Researcher: The target is a DUF721 domain-containing protein from Comamonadaceae.

Target sequence: MNAHTSRQHLPLSLQEAAQASPVLAHLSELSRESQARLLAIRPILPAVLHPAVLAGPIEGRNWCLIVKNNAAAAKIRQLLPAFETRLRSQGLPVDSIRIKVQSPAN

Starting minibinder sequence: SPPISLEELIREIRKFLRAFKKLEKKVKRLEKSNNPSEDDLVEAFMELLQFERKASRIDKMREAYLEQLRRRRKSQ

Structure prediction before any mutation:
Amino acid sequence: MNAHTSRQHLPLSLQEAAQASPVLAHLSELSRESQARLLAIRPILPAVLHPAVLAGPIEGRNWCLIVKNNAAAAKIRQLLPAFETRLRSQGLPVDSIRIKVQSPAN
Amino acid sequence: SPPISLEELIREIRKFLRAFKKLEKKVKRLEKSNNPSEDDLVEAFMELLQFERKASRIDKMREAYLEQLRRRRKSQ
Repeated sequence: MNAHTSRQHLPLSLQEAAQASPVLAHLSELSRESQARLLAIRPILPAVLHPAVLAGPIEGRNWCLIVKNNAAAAKIRQLLPAFETRLRSQGLPVDSIRIKVQSPAN
Repeated sequence: SPPISLEELIREIRKFLRAFKKLEKKVKRLEKSNNPSEDDLVEAFMELLQFERKASRIDKMREAYLEQLRRRRKSQ
């Protein structure tokens, strides 16, 4: 509970603690940058593939896409040049897009 | 939508705290490593995504719970 208020507010101290961590704040910024790029290519990503793709690590202009399985990865590889063009047009250029396939076990 | 109890909200907050501590640990390891593996980086990003989803869920549950309280006040 929020200790300084007796009104209807529930405390947000957990969210505030997460934001106070400099390490977590930096990763959250990188996650925002990766998610922005995924959102930007979503209009040219077939809808059936939307649940198979997650935003992965971004290091400078080198972006990783995490993909559910090899079948989805094969289809996404064919789209990478279009993704790069789209990202450039949206002001979010990348030098490379790597695909990391999630482990098939478990 | 079913009503959200305070007990459910507290339970989800505890899960969020555990996820936050796991994420913080992985992040600190990555920053101290001179040569993190690709798998370590991917794992950290997956953990971060899970943390963000839980945070968003907590925010939504908190807003719903507060809305329930407002409706009770207006009906009095």

Modeller: However plausible they seem, all the structures and binding effects here are computed, not measured.

Researcher: Classify the binder mutant with Val27 to Glu, Asp39 to Asn and Met46 to Leu as affinity-enhancing, affinity-reducing or neutral.

Modeller: Predicted to be affinity-reducing. In the starting design, our parent, Val27 rests against target Val23, Asp39 forms a salt bridge with target Lys100, and Met46 meets target Leu54 and Ile66. The mutant cannot be placed reliably. Adding charge at a nonpolar contact and removing it from an ion pair could both hurt.

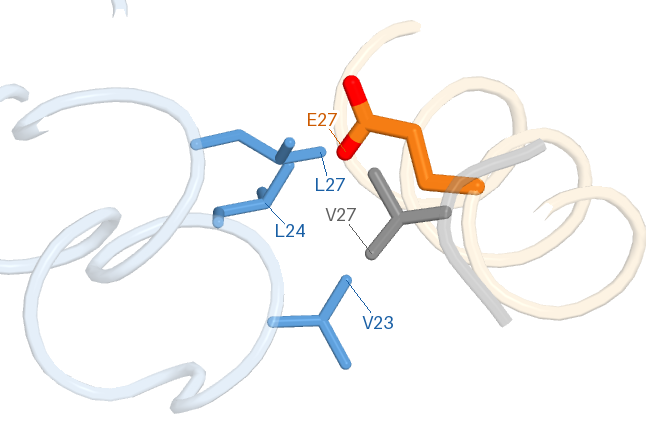
Binder Val27 to Glu, with the old side chain gray, the new one orange, and target Val23, Leu24 and Leu27 blue. These views use one predicted model apiece and draw its polar contacts as dashes; the text goes by what most predictions agree on, which may be fewer bonds.

Researcher: What do Glu31 to Arg and Glu52 to Met do to binding?

Modeller: They weaken predicted binding. The parent's Glu31 lies against target Val23, and its Glu52 grazes target Ser31. With no trustworthy structure for the mutant, the cause is unclear.

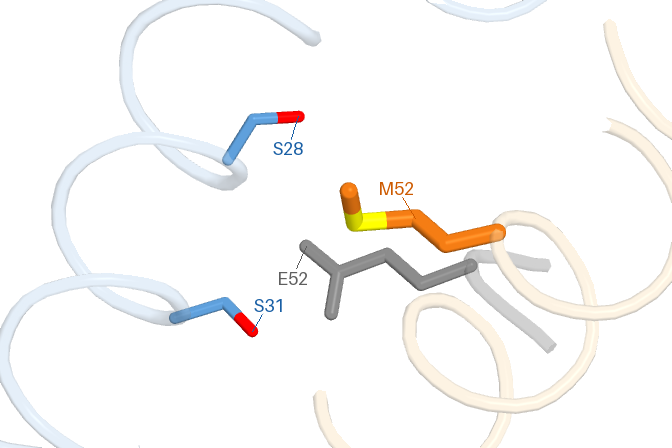
Binder Glu52 to Met beside target Ser28 and Ser31.

Researcher: Does the Ile10 to Leu mutant hold the target more tightly?

Modeller: Seemingly not; its modelled grip stays similar. Neither side chain makes lasting contact with the target.

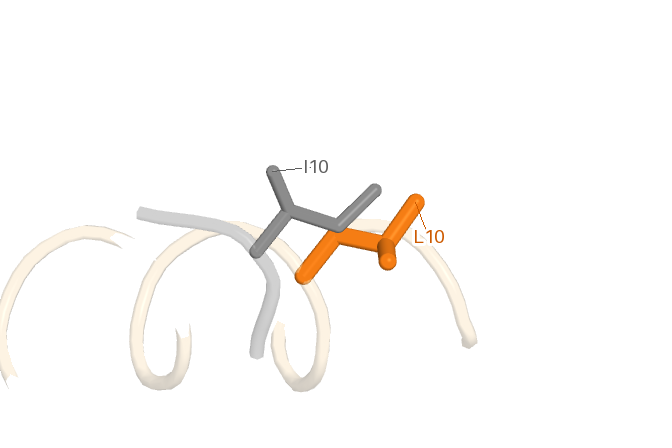
Binder Ile10 to Leu, with no target residue close enough to draw.

Researcher: Is Phe20 to Lys an improvement over the parent?

Modeller: Yes, a predicted improvement, and it becomes the parent. Binder Phe20 only brushes target Ala17, and lysine only brushes target Ala17 and Ser21. The benefit may be indirect: binder Glu24 gains a hydrogen bond to target Ser21 and packing against target Val23 and Leu24, although binder Glu31 loses its packing against that valine.

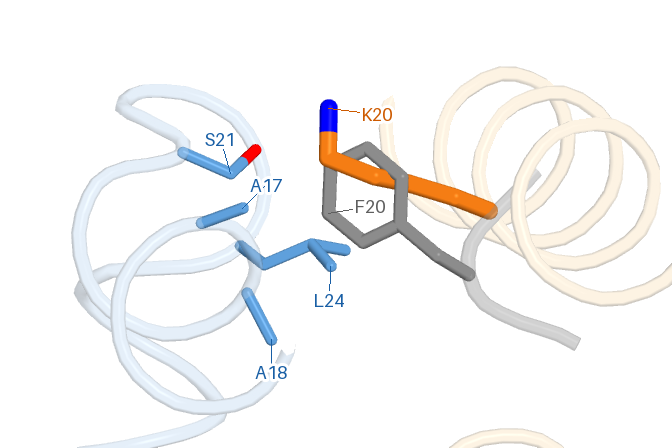
Binder Phe20 to Lys near target Ala17, Ala18, Ser21 and Leu24.

Researcher: How would you classify Ala44 to Gly with Glu52 to Asp?

Modeller: Strongly affinity-reducing, by prediction. The parent's Ala44 skims target Leu27, and its Glu52 skims target Ser28, Ser31 and Gln35. Such light contacts explain little, and the mutant's placement is uncertain. Glycine and aspartate both favor helices less than the residues they replace, so the binder's second helix may suffer.

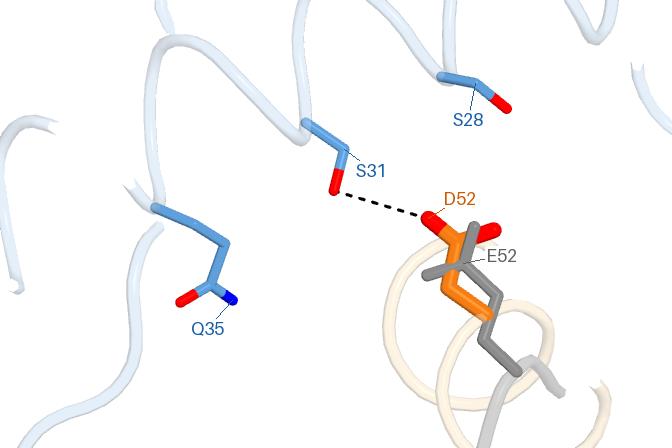
Binder Glu52 to Asp near target Ser28, Ser31 and Gln35.

Researcher: What happens to binding with Glu24 to Lys and Ala44 to Met?

Modeller: It is predicted to weaken greatly, and no dependable complex emerges. Lysine cannot accept a hydrogen bond from target Ser21 as binder Glu24 can, while methionine might crowd target Leu27. Either substitution could be responsible.

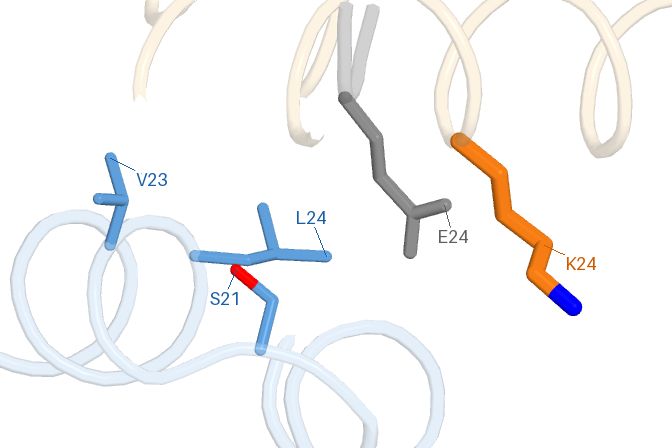
Binder Glu24 to Lys beside target Ser21, Val23 and Leu24.

Researcher: Does the Asp59 to Leu mutant hold on more tightly?

Modeller: Seemingly not; its computed grip loosens sharply. Binder Asp59 nestles against target Ser13 and Leu14 and hydrogen-bonds to the backbone of target Leu14 and Gln15. The mutant has no reliable placement, but a leucine side chain cannot accept bonds from backbone NH groups, which probably explains the loss.

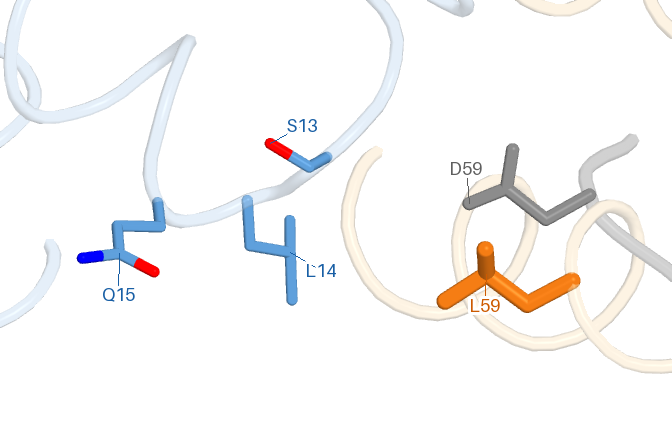
Binder Asp59 to Leu beside target Ser13, Leu14 and Gln15.

Researcher: Do Phe45 to Tyr, Leu48 to Val and Ile58 to Leu improve on the parent?

Modeller: No, they are a large predicted step backward. Binder Tyr45 adds a hydrogen bond to the backbone of target Ala55 but loses phenylalanine's contacts with target Leu27 and Leu30. The shorter binder Val48 keeps target Leu27 but loses Ser28, and binder Leu58 still meets target Leu14. Poorer nonpolar packing may outweigh the gains, which include a bond from binder Glu52 to target Ser28, but no single substitution can be blamed.

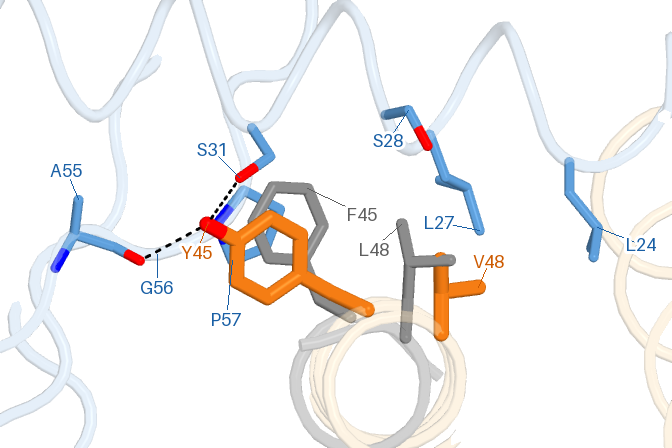
Binder Phe45 to Tyr and Leu48 to Val among target Leu27, Ser28, Ser31, Ala55 and Pro57.

Researcher: Classify the mutant with Val27 to Ala, Leu49 to Arg and Leu69 to Val.

Modeller: Predicted to be affinity-enhancing, so all three carry forward. Where binder Leu49 only grazes the target, arginine hydrogen-bonds to the backbone of target Ala55. Binder Ala27 keeps target Val23 but gives up Leu24, and binder position 69 has no persistent contact either way. Binder Glu52 also bonds to target Ser28, and binder Glu31 regains target Val23. The hydrogen bonds may help, though the substitutions' effects cannot be separated.

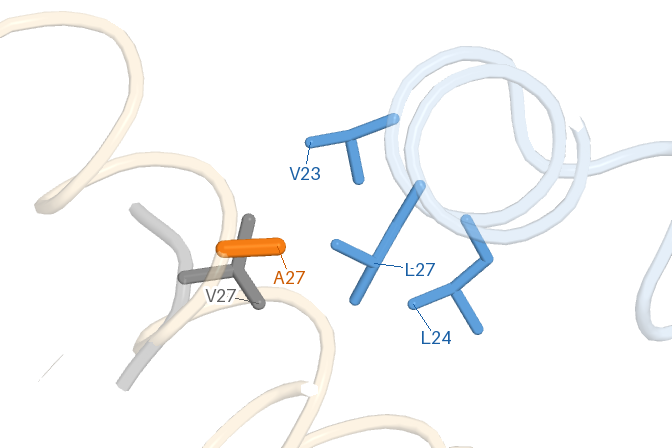
Binder Val27 to Ala near target Val23, Leu24 and Leu27.

Researcher: What do Lys20 to Met, Val42 to Asp and Arg49 to Glu do to binding?

Modeller: They greatly weaken predicted binding. Binder Asp42 forms salt bridges with target Arg98 and Lys100 but loses valine's contact with target Ile66. Binder Glu49 cannot donate arginine's bond to target Ala55. Binder Met20 gains packing against target Ala18 and Leu24, yet the additions apparently cannot offset the losses, perhaps partly because burying a carboxylate beside target Pro57 is costly.

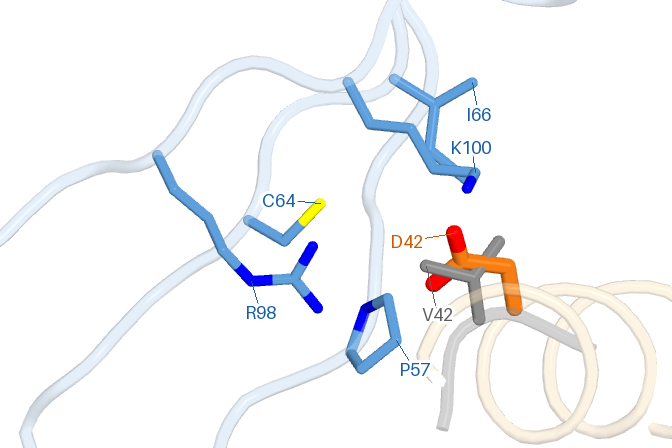
Binder Val42 to Asp among target Pro57, Ile66, Arg98 and Lys100.

Researcher: Does Asp59 to Phe give a tighter hold?

Modeller: Seemingly not; the modelled hold is far looser. Phenylalanine makes no stable contact, the backbone bonds to target Leu14 and Gln15 vanish, and binder Phe16, Phe51 and Ala55 lose packing too. Together with the leucine result, this suggests that hydrophobic bulk cannot replace aspartate's hydrogen bonds.

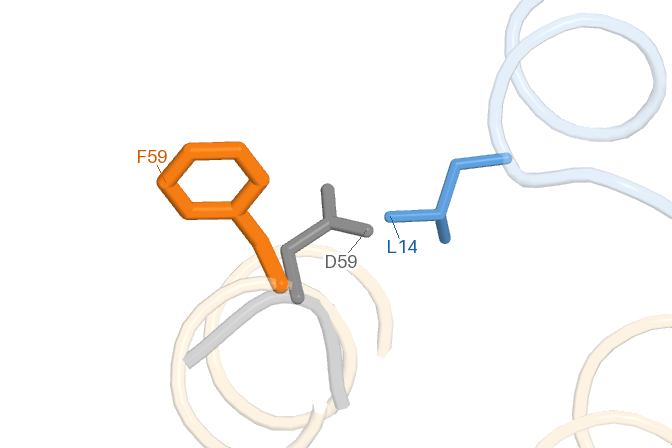
Binder Asp59 to Phe near target Leu14, with the old binder laid onto the new pose.

Researcher: Is Glu38 to Leu with Ser56 to Arg an improvement?

Modeller: Yes, a predicted improvement, and the new parent. Binder position 38 trades a salt bridge with target Arg98 for packing against target Cys64 and Arg98, whose long side chain offers nonpolar surface. Binder Arg56 lies against target Gln15, which serine hardly reaches, and binder Asp59 gains another bond to that glutamine. Binder Met46 loses target Leu54. Either substitution could supply the benefit.

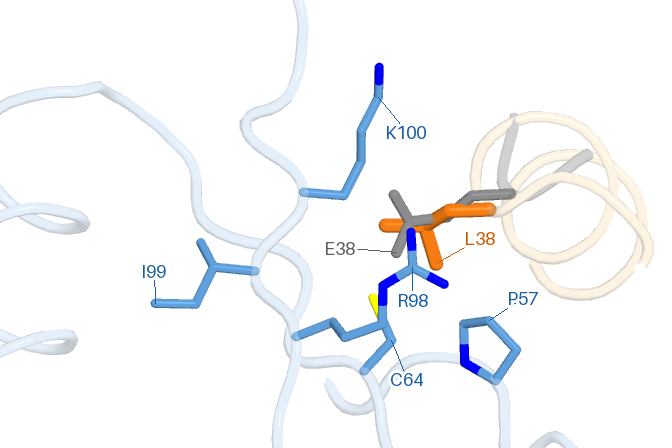
Binder Glu38 to Leu near target Cys64, Arg98 and Lys100.

Researcher: How would you classify Ile13 to Arg?

Modeller: Neutral in predicted affinity, so the parent stays. Arginine keeps isoleucine's contact with target Leu14, adds target Leu10 and Pro11, and bonds to the backbone of target Leu12. The contacts don't explain why this brings no gain.

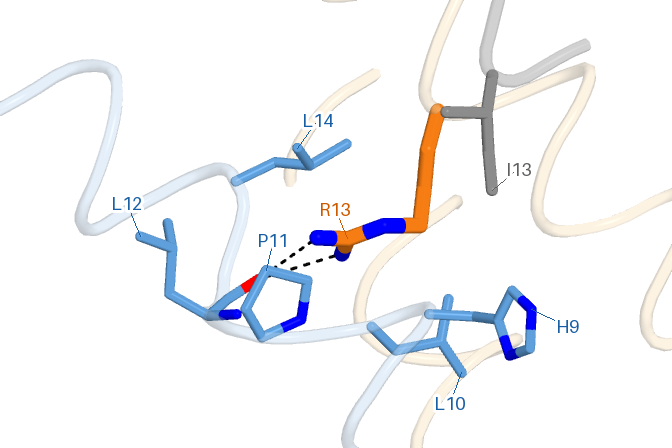
Binder Ile13 to Arg beside target Leu10, Pro11, Leu12 and Leu14.

Researcher: What do Glu8 to Asp, Ile10 to Leu and Met46 to Leu do?

Modeller: Nothing notable; computed binding holds steady. Binder positions 8 and 10 make no lasting contact, and leucine at 46 meets target Ile66 as methionine does.

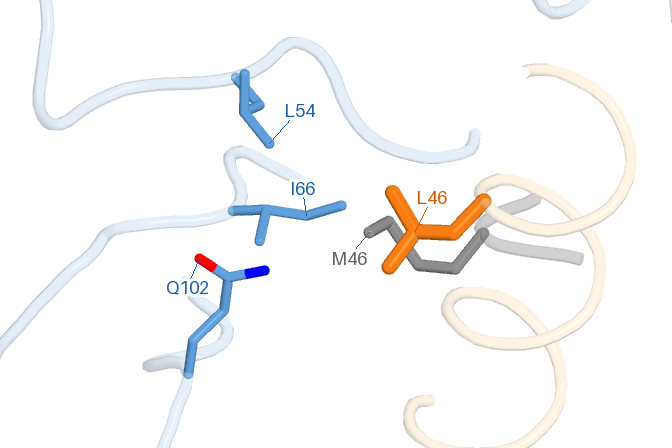
Binder Met46 to Leu near target Leu54, Ile66 and Gln102.

Researcher: Does the Ser33 to Ala mutant grip more tightly?

Modeller: Seemingly not; its predicted grip is much the same. This binder loop position doesn't consistently engage the target with either side chain.

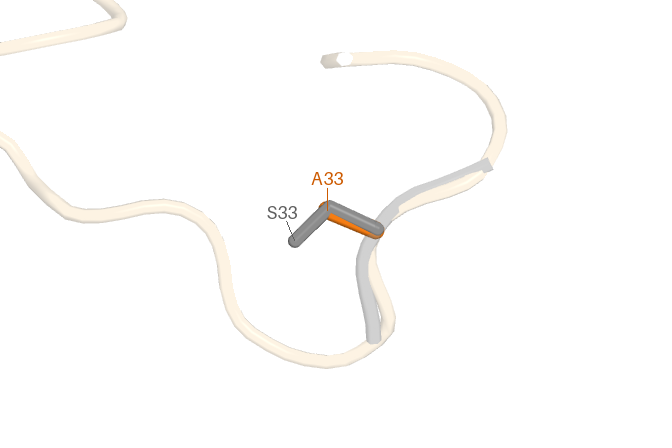
Binder Ser33 to Ala, with no target residue near enough to show.

Researcher: Is combining Ile10 to Leu with Ile13 to Arg an improvement?

Modeller: No, it is predicted to be on par. Binder Leu10 stays out of the interface, while binder Leu9 and Tyr65 gain contact with the target's own Leu10. Binder Arg13 again bonds to the backbone of target Leu12, but binder Arg62 loses its bond there, so one arginine may simply replace the other.

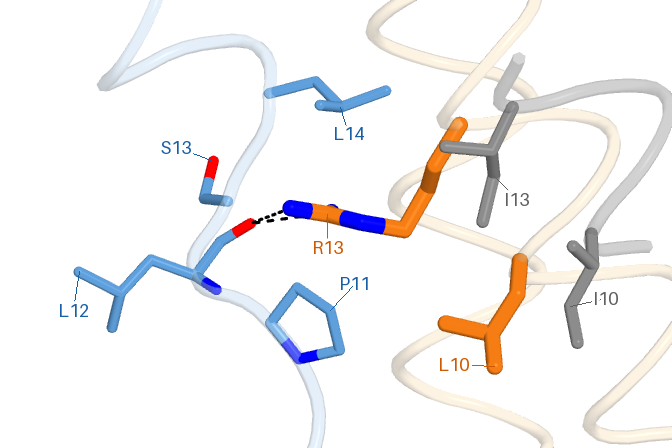
Binder Ile13 to Arg and Ile10 to Leu, with target Pro11, Leu12, Ser13 and Leu14.

Researcher: Classify Leu38 to Ala with Arg56 to Lys.

Modeller: Affinity-reducing, by prediction. Binder Lys56 still meets target Gln15, but binder Ala38 leaves target Cys64 and Arg98 for Lys100 and Gln102. New hydrogen bonds form nearby, while binder Asp39 loses its salt bridge and binder Leu41 and Val42 lose some packing. Leucine's bulk may keep this end seated, though the two substitutions aren't separated.

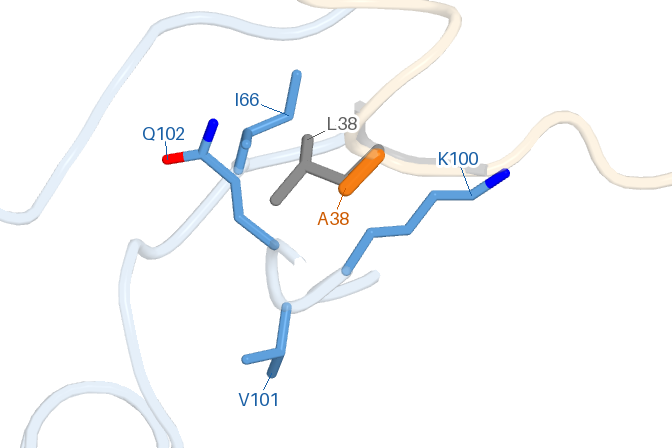
Binder Leu38 to Ala near target Ile66, Lys100 and Gln102, with the old binder laid onto the new pose.

Researcher: What do Glu31 to Asn and Arg56 to Tyr do to binding?

Modeller: Nothing notable; predicted binding holds steady. Binder position 31 skims target Val23 either way. Binder Tyr56 only brushes target Gln15, and binder Asp59 loses its extra bond there, so those interactions look dispensable.

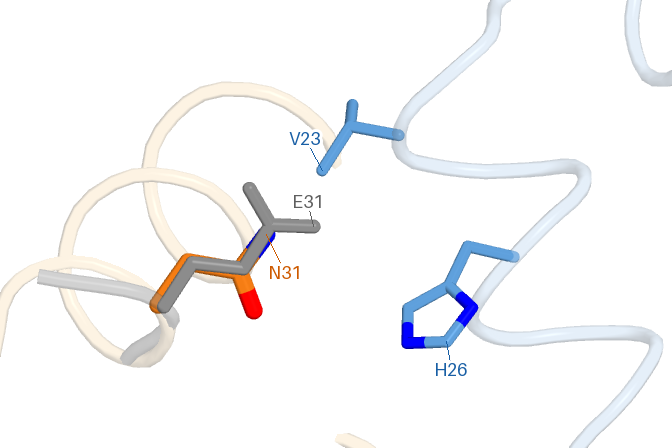
Binder Glu31 to Asn near target Val23 and His26.

Researcher: Which design is best overall?

Modeller: The current parent, carrying Phe20 to Lys, Val27 to Ala, Glu38 to Leu, Leu49 to Arg, Ser56 to Arg and Leu69 to Val. Its predicted binding is far better than the starting design's, and its interface is confidently modelled.

Final sequence: SPPISLEELIREIRKFLRAKKKLEKKAKRLEKSNNPSLDDLVEAFMELRQFERKARRIDKMREAYLEQVRRRRKSQ

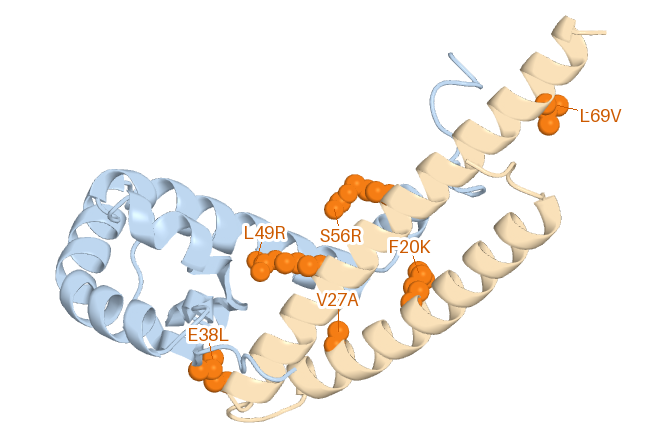
The final complex, target pale blue and binder pale orange, with side chains that differ from the start as orange spheres.

Researcher: What does this target want from a binder?

Modeller: The predictions most clearly favor aspartate at binder position 59, accepting hydrogen bonds from the backbone of target Leu14 and Gln15. With less certainty, they favor binder Glu24 and Glu52 bonding to target Ser21 and Ser28, and binder Arg49 donating to the backbone of target Ala55. Lysine is preferred over phenylalanine at binder position 20.

They also favor nonpolar packing along the binder's second helix: Leu38 against target Cys64 and Arg98, Val42 against target Pro57 and Ile66, Phe45 between target Leu30 and Pro57, methionine or leucine at 46 against target Ile66, and Leu48 against target Leu27. These preferences rest on combined substitutions.

The predictions argue against hydrophobic replacements for binder Asp59 and, more tentatively, against reversing charge at binder positions 24 and 49, putting aspartate at 42, or weakening the second helix. Extra contacts alone, like those of binder Arg13, do not guarantee better predicted binding.